# Mutating a nanobody against a cysteine-rich CPCC domain

The target was a cysteine-rich CPCC domain-containing protein from Alphaproteobacteria, and the sequence used may represent just one domain of it. The site consisted mostly of loops, with a few helical residues, and mixed hydrophobic, acidic and basic side chains.

Target sequence: MEDPRQFNIENGQGLLLCPSCGFPGYSDKPAYDERGGIVGTTICSCCLWEPGFDDDQLASVNAGDTILQSLKNYRAKLGTLQLGQGGRDRRPKDFNVERQLSVLFAIAPHVR

Starting nanobody (VHH): EVQLVESGGGLVQAGGSLRLSCVASGISVRESELAWYRQPPGNERDWVATILKRQIEYADSVKGRFTVSRDNAKNTLYLQMNSLEPEDTATYYCWDDANEIWGQGTLVTVSS

Predicted complex (target, then binder):
Amino acid sequence: MEDPRQFNIENGQGLLLCPSCGFPGYSDKPAYDERGGIVGTTICSCCLWEPGFDDDQLASVNAGDTILQSLKNYRAKLGTLQLGQGGRDRRPKDFNVERQLSVLFAIAPHVR
Amino acid sequence: EVQLVESGGGLVQAGGSLRLSCVASGISVRESELAWYRQPPGNERDWVATILKRQIEYADSVKGRFTVSRDNAKNTLYLQMNSLEPEDTATYYCWDDANEIWGQGTLVTVSS
């Protein structure tokens, strides 16, 4: 029904965008195949979204959710998300999640 | 407040196995970047393994013998230690990277 490959979103510079927050370059290769998120491909350094983990339908927190629904649920928490200190935070100094999401939704309205 | 409580340490013969637990409160083990460290007697703390979502990394000295896992329902991180050697003798600590919090530690003694 849902084709997970639709969540591989590229901007005009050929950078893959995080389908949760829109962070450009969150993955160096497509993180979704026909079966879903490819575990072990990436964790977004902006919002910590992990394809295949945060949208795993078998996890109790995602029970019965499509990938899109999991993205919407995760995105609702972006304003309060606390990032780790282990060098994974690659957000720019002028980071603005609302602006970043606007760009994402313009390129990929299907993930809104 | 964040708290980490390790347990499961004890005396074990070389070649034996032991499972350590780290029960967390104030954070989600599913979402958090957590690590195991160990401190051999009279030495510095050495990194053992790190888990963030589905990404797990191990120190070379423990690869193939130690396995990190979690039980999200119990909010507990595990370290399964197999093929134990006397040089694995140490106090083992759980670490929360985002909050920079250590547990109290649990002592593992491997006798020859």

Residues are numbered sequentially along each chain, not by an antibody scheme. All structures and binding changes were computed from predicted interfaces, and none was measured. Each mutant was built on, and compared with, the best design so far, called the baseline.

## 1. R30N

The nanobody's R30, in CDR1, lay against target F53 and V61 and hydrogen-bonded to the F53 backbone. Changing it to asparagine was predicted to be neutral, and the baseline stayed. N30 still rested on F53 but bonded to the target backbone at A59, while the nanobody's R54 gained a bond to the backbone of target G52. The new hydrogen bonds may have offset what was lost.

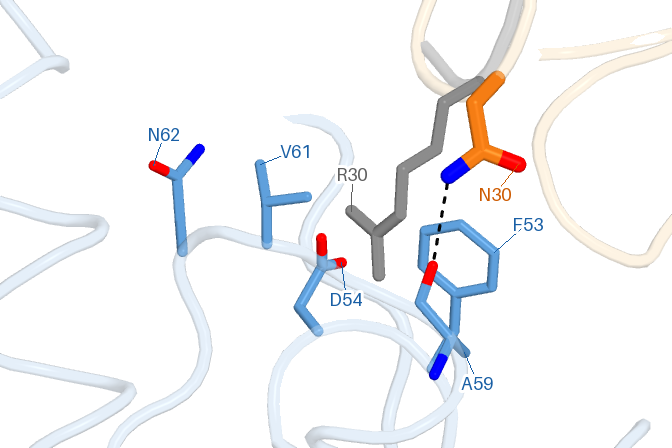
R30N, with the old side chain in gray, the new one in orange, and target residues including F53, A59 and V61 in blue. These views use one predicted model apiece and draw its polar contacts as dashes; only those that persist from model to model count as bonds in the text.

## 2. R54M and D97N

In CDR2, R54 touched target V39 and F53, formed a salt bridge with D56, and bonded through its backbone to E50. In CDR3, D97 hydrogen-bonded to the backbone of target Q85 and G86. The double mutant ranked better and became the baseline. M54 gave up the salt bridge but added packing against target E50, whereas N97 only grazed the target. A neutral residue may have suited position 54, though the contacts did not clearly explain the gain and neither mutation could be credited alone.

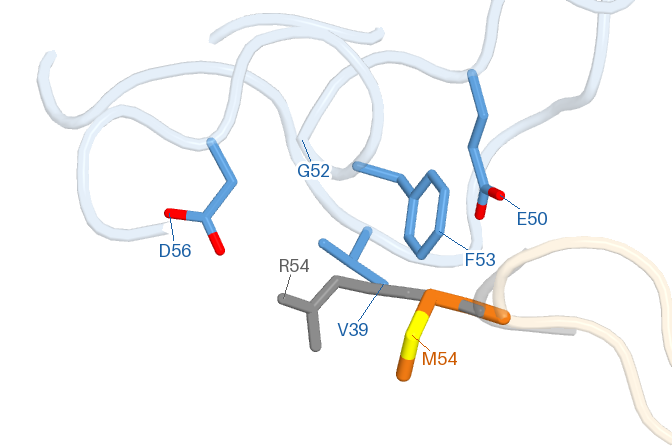
R54M with target V39, E50, F53 and D56.

## 3. R30Y and W95Y

Tyrosine replaced both R30, which sat on target F53 and V61, and W95, a CDR3 residue with no persistent target contact. This was predicted to destabilize the complex greatly, and no reliable binding pose emerged. A rigid ring may have fitted poorly at position 30, or W95 may have been supporting the nanobody's own structure.

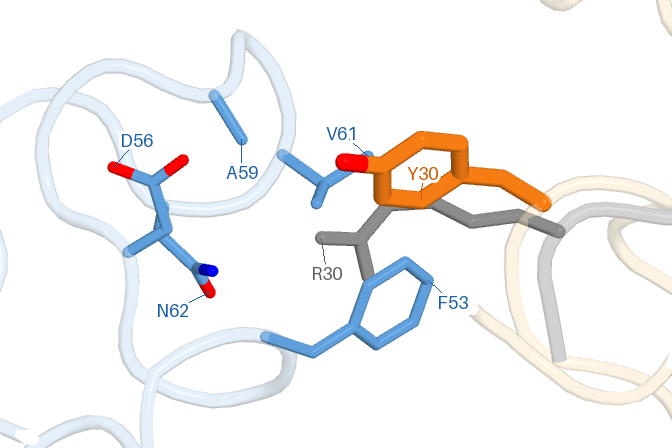
R30Y near target F53, A59 and V61.

## 4. L52F and Q55W

Both positions lay in CDR2, where L52 leaned on target I43 and Q55 just reached I43 and R90. The mutant ranked far worse and could not be placed with confidence. Two aromatic rings were probably more than the space around target I43 could take.

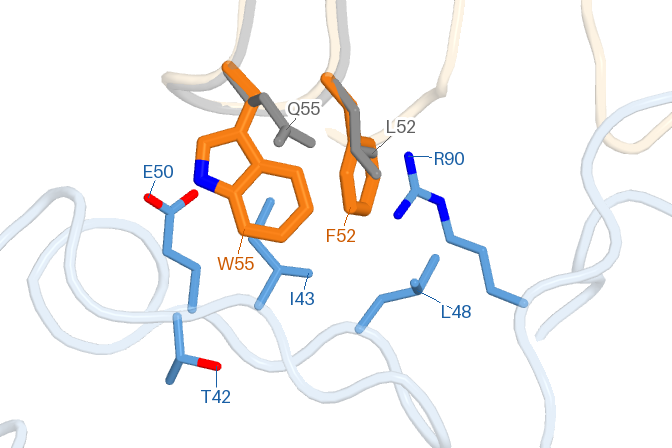
Q55W and L52F overlaid on the baseline pose, with target I43, L48 and R90.

## 5. L52F and E57D

The leucine on target I43 again became phenylalanine, this time with a shortening of the nanobody's E57, which had no stable contact. The pair was expected to hurt badly, and the pose was again uncertain. Since the other change was conservative, suspicion fell on F52, although it was never tested alone.

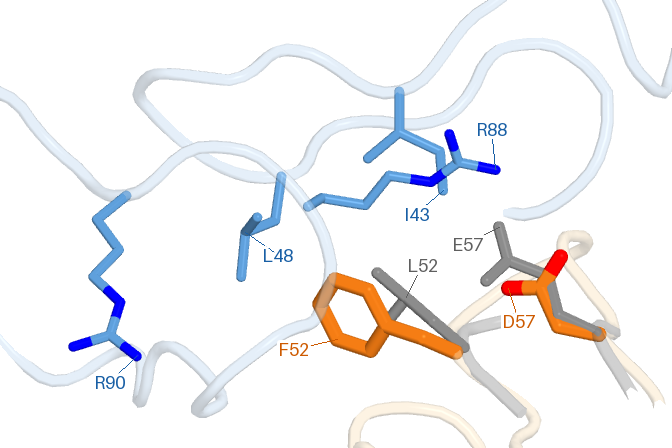
L52F and E57D, shown with target I43, L48, R88 and R90.

## 6. L52T and A98P

Here L52 exchanged its contact with target I43 for a smaller, polar side chain, and proline replaced CDR3's A98, which skimmed target Q82, L83 and G84. Much weaker binding was predicted, with no convincing pose. Position 52 may have needed leucine's particular size and shape, but proline could equally have distorted CDR3.

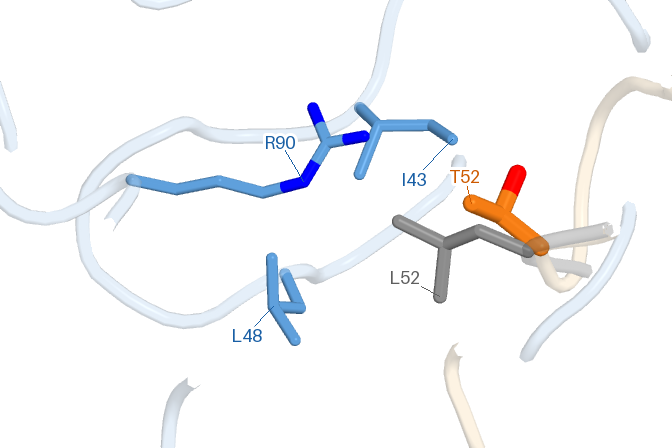
L52T overlaid on the baseline pose, near target I43, L48 and R90.

## 7. E33W and Q55A

CDR1's E33 formed a salt bridge with target R90, and the nanobody's Q55 lay at the edge of I43 and R90. The mutations were predicted to be strongly deleterious, leaving the binding mode unresolved. Replacing a charge partner with a bulky indole seemed the likelier cause, given how little Q55 touched.

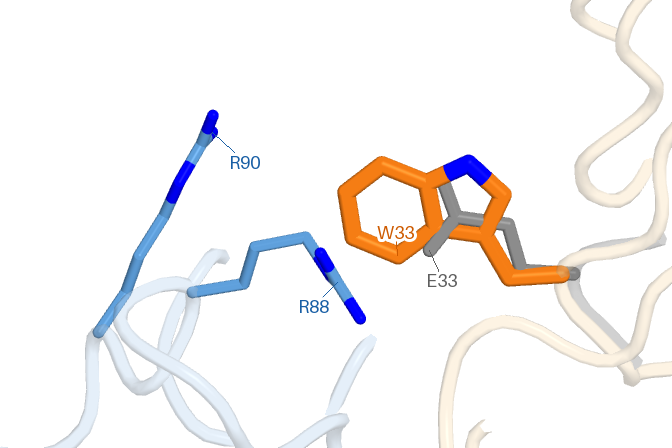
E33W beside target R88 and R90.

## 8. M54N and Q55E

The nanobody's M54 packed against target V39, E50 and F53, and its neighbor Q55 made only glancing contact with I43 and R90. This mutant ranked far better and took over as the baseline.

N54 kept the methionine's contacts, including the backbone bond to target E50. E55 settled onto target I43 and formed a salt bridge with R90, which now had two glutamate partners. CDR3 also engaged target R88, with N97 hydrogen-bonding through backbone and side chain and E100 packing against it. Better charge pairing with these arginines was a plausible reason, but the two mutations were not separated.

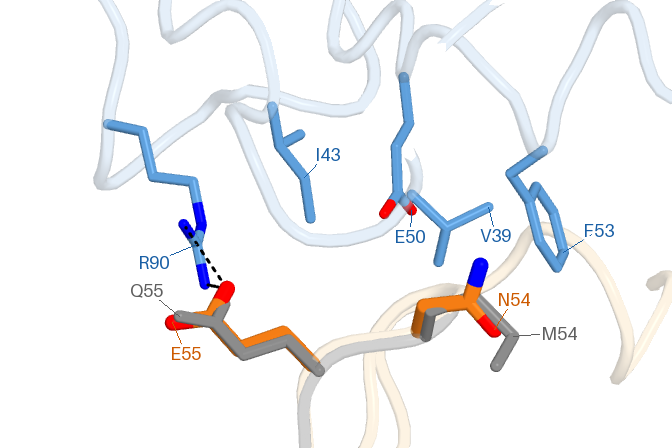
M54N and Q55E with target V39, I43, E50, F53 and R90.

## 9. E31Q and E55L

CDR1's E31 paired with target K77 but sat close to the like-charged D54, while E55 contacted target I43 and R90. Removing both charges left the ranking essentially unchanged, so the baseline was kept. Q31 hydrogen-bonded to target D54, and L55 only brushed I43. The nanobody's L52 lost target L48, and N97 lost its bonds to R88. Relief of the repulsion may have balanced these losses; in any case, the E55 salt bridge was dispensable in this combination.

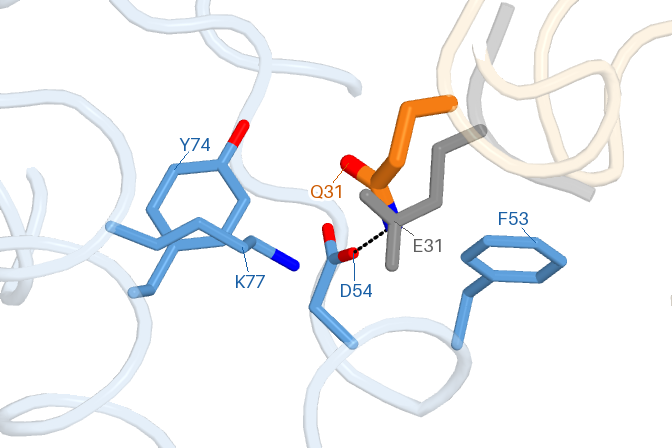
E31Q with target D54, Y74 and K77.

## 10. R30M

Methionine alone replaced R30, which packed on target F53 and V61 and bonded to the F53 backbone. The mutant was predicted to bind much more weakly. M30 hardly reached F53, and across the interface N97 and E100 lost contacts with target R88. Arginine and asparagine could both donate a hydrogen bond to the target backbone and methionine could not, which suggested that this bond helped seat the nanobody.

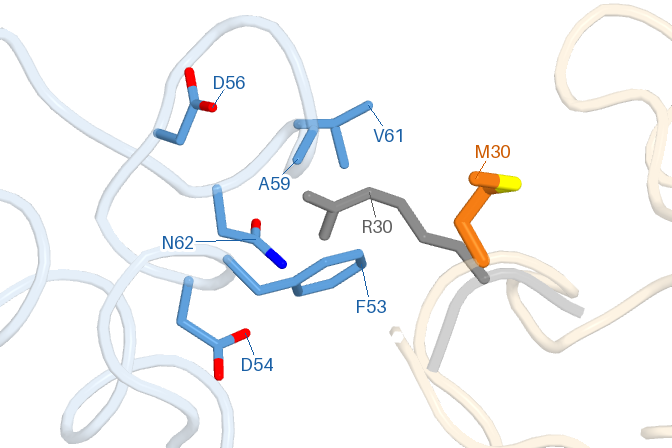
R30M near target F53, D54 and V61.

## 11. R30N and N97S

This mutant changed R30, on target F53 and V61, together with N97, which hydrogen-bonded to target R88. It ranked far worse and gave no trustworthy pose. Because R30N had been neutral earlier, serine's shorter reach toward R88 was the natural suspect, although the baseline had changed since that test.

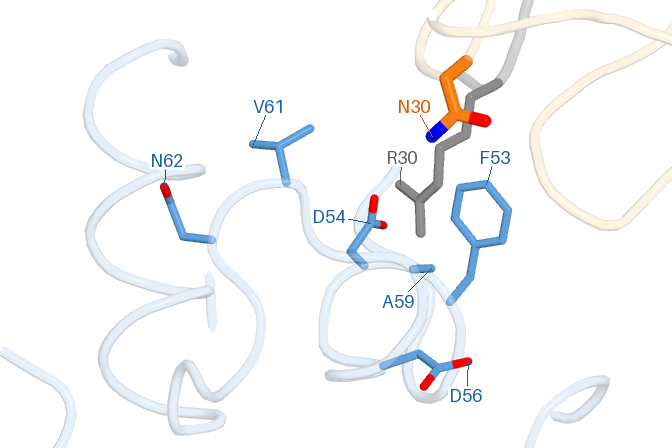
R30N with target F53, A59 and V61.

## 12. R30N and N97P

The same replacement of the arginine on target F53 was paired with proline at N97, the partner of target R88. A large destabilization was predicted, again without a dependable pose. Proline lacks both the side-chain amide and the backbone NH, so it probably disrupted the bonding to R88. A contribution from N30 could not be excluded.

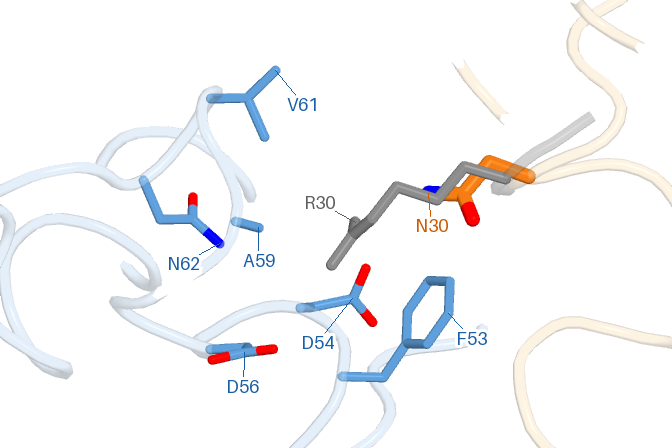
R30N among target F53, D54, V61 and N62.

## 13. K53T and A98P

CDR2's K53 was richly connected: it formed a salt bridge with target D54, hydrogen-bonded to Y74 and the L48 backbone, and packed against E50, F53 and D54. The nanobody's A98 lightly touched target R88. These mutations were expected to hurt severely, and no clear pose was found. Threonine had neither the length nor the charge to stand in for lysine, though P98 had also appeared in an earlier poor mutant.

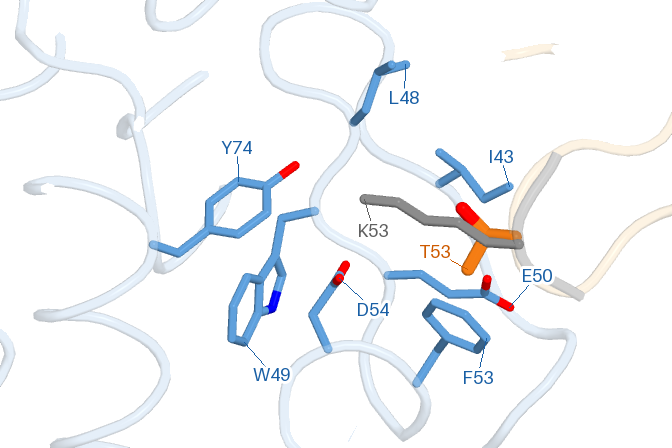
K53T overlaid on the baseline pose, with target L48, E50, F53, D54 and Y74.

## 14. N54R and N97Y

Arginine returned in place of N54, which sat on target V39, E50 and F53, and tyrosine replaced N97, bonded to target R88. The combination was predicted to be highly deleterious. R54 kept its backbone bond to target E50 but no longer packed against it. Y97 lay against R88 without hydrogen-bonding, and the nanobody's E100 lost its packing and salt bridge there. Either set of losses could have been responsible.

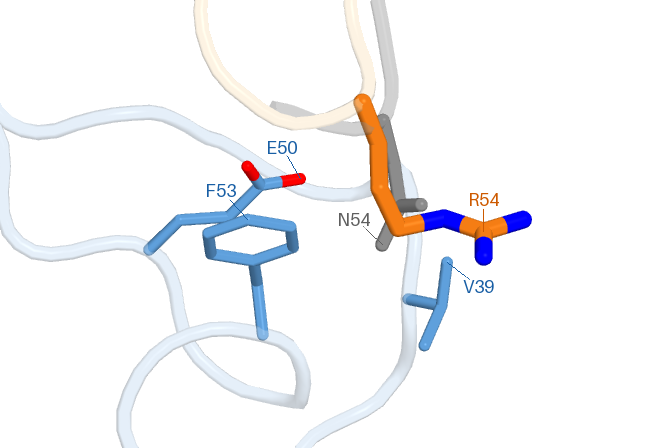
N54R with target V39, E50 and F53.

## 15. K53W and N97Y

Aromatic residues replaced K53, which linked target L48, D54 and Y74, and N97, which held target R88. The mutant ranked far below the baseline, and its placement was unreliable. Tryptophan probably could not fit where the slender lysine had reached its polar partners, and Y97 may have added to the damage.

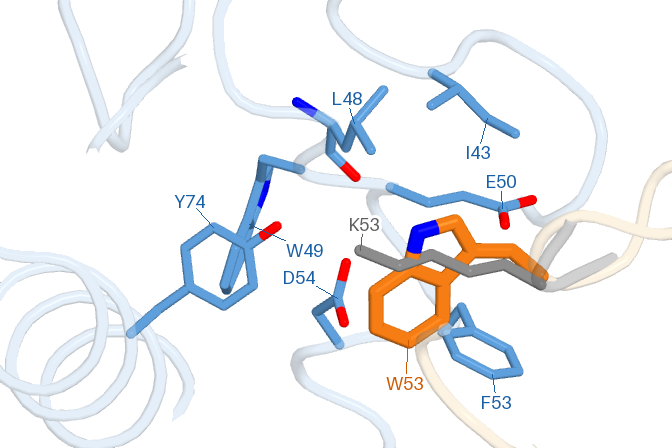
K53W overlaid on the baseline pose, near target L48, E50, D54 and Y74.

## 16. E57K

This mutation reversed the charge of CDR2's E57, which had no lasting contact with the target. It was predicted to be beneficial and was carried into the baseline. K57 made no persistent contact either, and the nanobody's R30 lost its packing on target V61. The contacts therefore did not explain the gain, which may have reflected longer-range electrostatics or an effect within the nanobody.

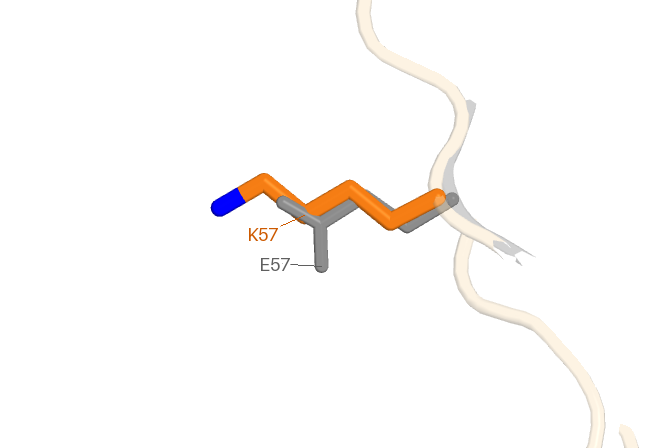
E57K, with no target residue near enough to be drawn.

## 17. E33D and K53M

E33, the salt-bridge partner of target R90, was shortened, and K53, which paired with target D54 and bonded to L48 and Y74, lost its charge. Binding was predicted to be far weaker, and no pose could be trusted. Methionine resembles lysine in shape, so the missing amine was a likely cause, but aspartate may also have fallen short of R90.

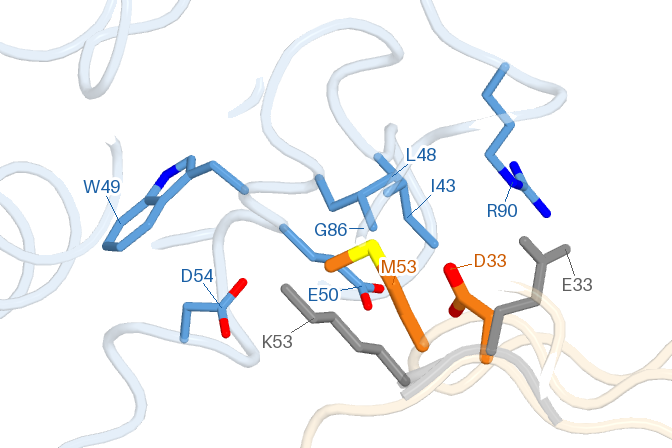
K53M and E33D overlaid on the baseline pose, with target L48, E50, D54 and R90.

## 18. N54R

Arginine alone replaced the nanobody's N54, which packed on target V39, E50 and F53. The mutant ranked far worse. R54 retained V39, F53 and the backbone bond, but lost the packing on E50 and did not recover its original salt bridge to target D56. Both neutral residues tried here had packed against E50, so arginine probably fitted this spot less well despite the nearby acids.

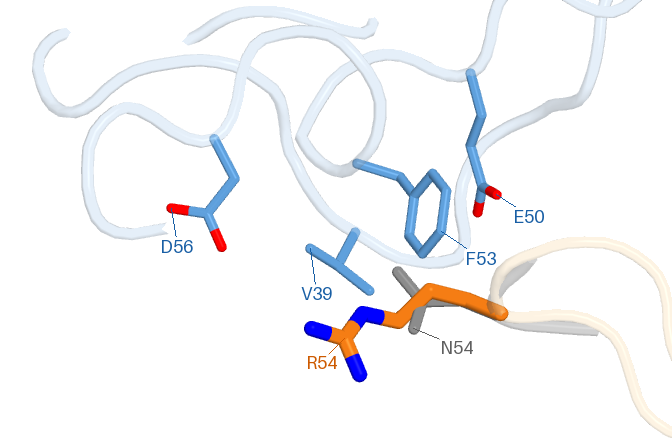
N54R near target V39, E50, F53 and D56.

## What this target wants from a binder

The best design came from mutant 16 and carried R54N, Q55E, E57K and D97N. It ranked far better than the start, and its predicted interface was moderately confident.

Final nanobody: EVQLVESGGGLVQAGGSLRLSCVASGISVRESELAWYRQPPGNERDWVATILKNEIKYADSVKGRFTVSRDNAKNTLYLQMNSLEPEDTATYYCWDNANEIWGQGTLVTVSS

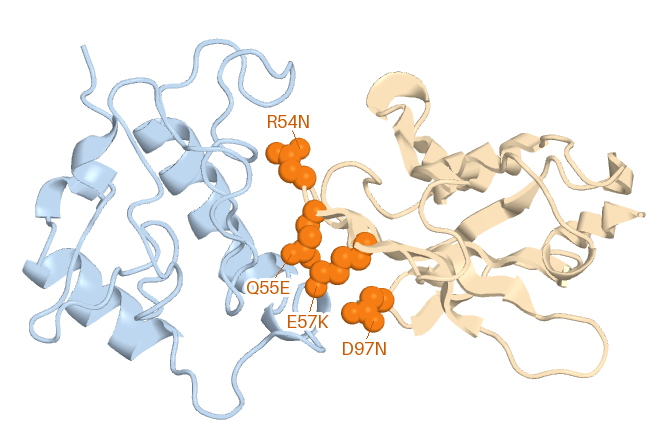
The final complex, with the target in pale blue, the nanobody in pale orange, and side chains that differ from the start as orange spheres.

The predictions favored an interface centered on CDR2. They supported leucine at nanobody position 52 against target I43 and L48, lysine at 53 to reach target D54, Y74 and the L48 backbone, and a neutral residue at 54, with asparagine in the best design, over target V39, E50 and F53. In CDR1, position 30 appeared to need a hydrogen-bond donor for the target backbone.

The target's arginines were best matched by acidic and polar partners: E33 and E55 for R90, and N97 and E100 for R88. E55 could be replaced without a predicted net cost when E31Q accompanied the change. Lysine was preferred to glutamate at nanobody position 57, for no evident structural reason.

The predictions argued most directly against methionine at nanobody position 30 and arginine at 54. Every mutant that introduced an aromatic ring or a proline, or replaced E33, L52, K53 or N97, also ranked far worse, though these were all double mutants and the blame within each pair remained uncertain.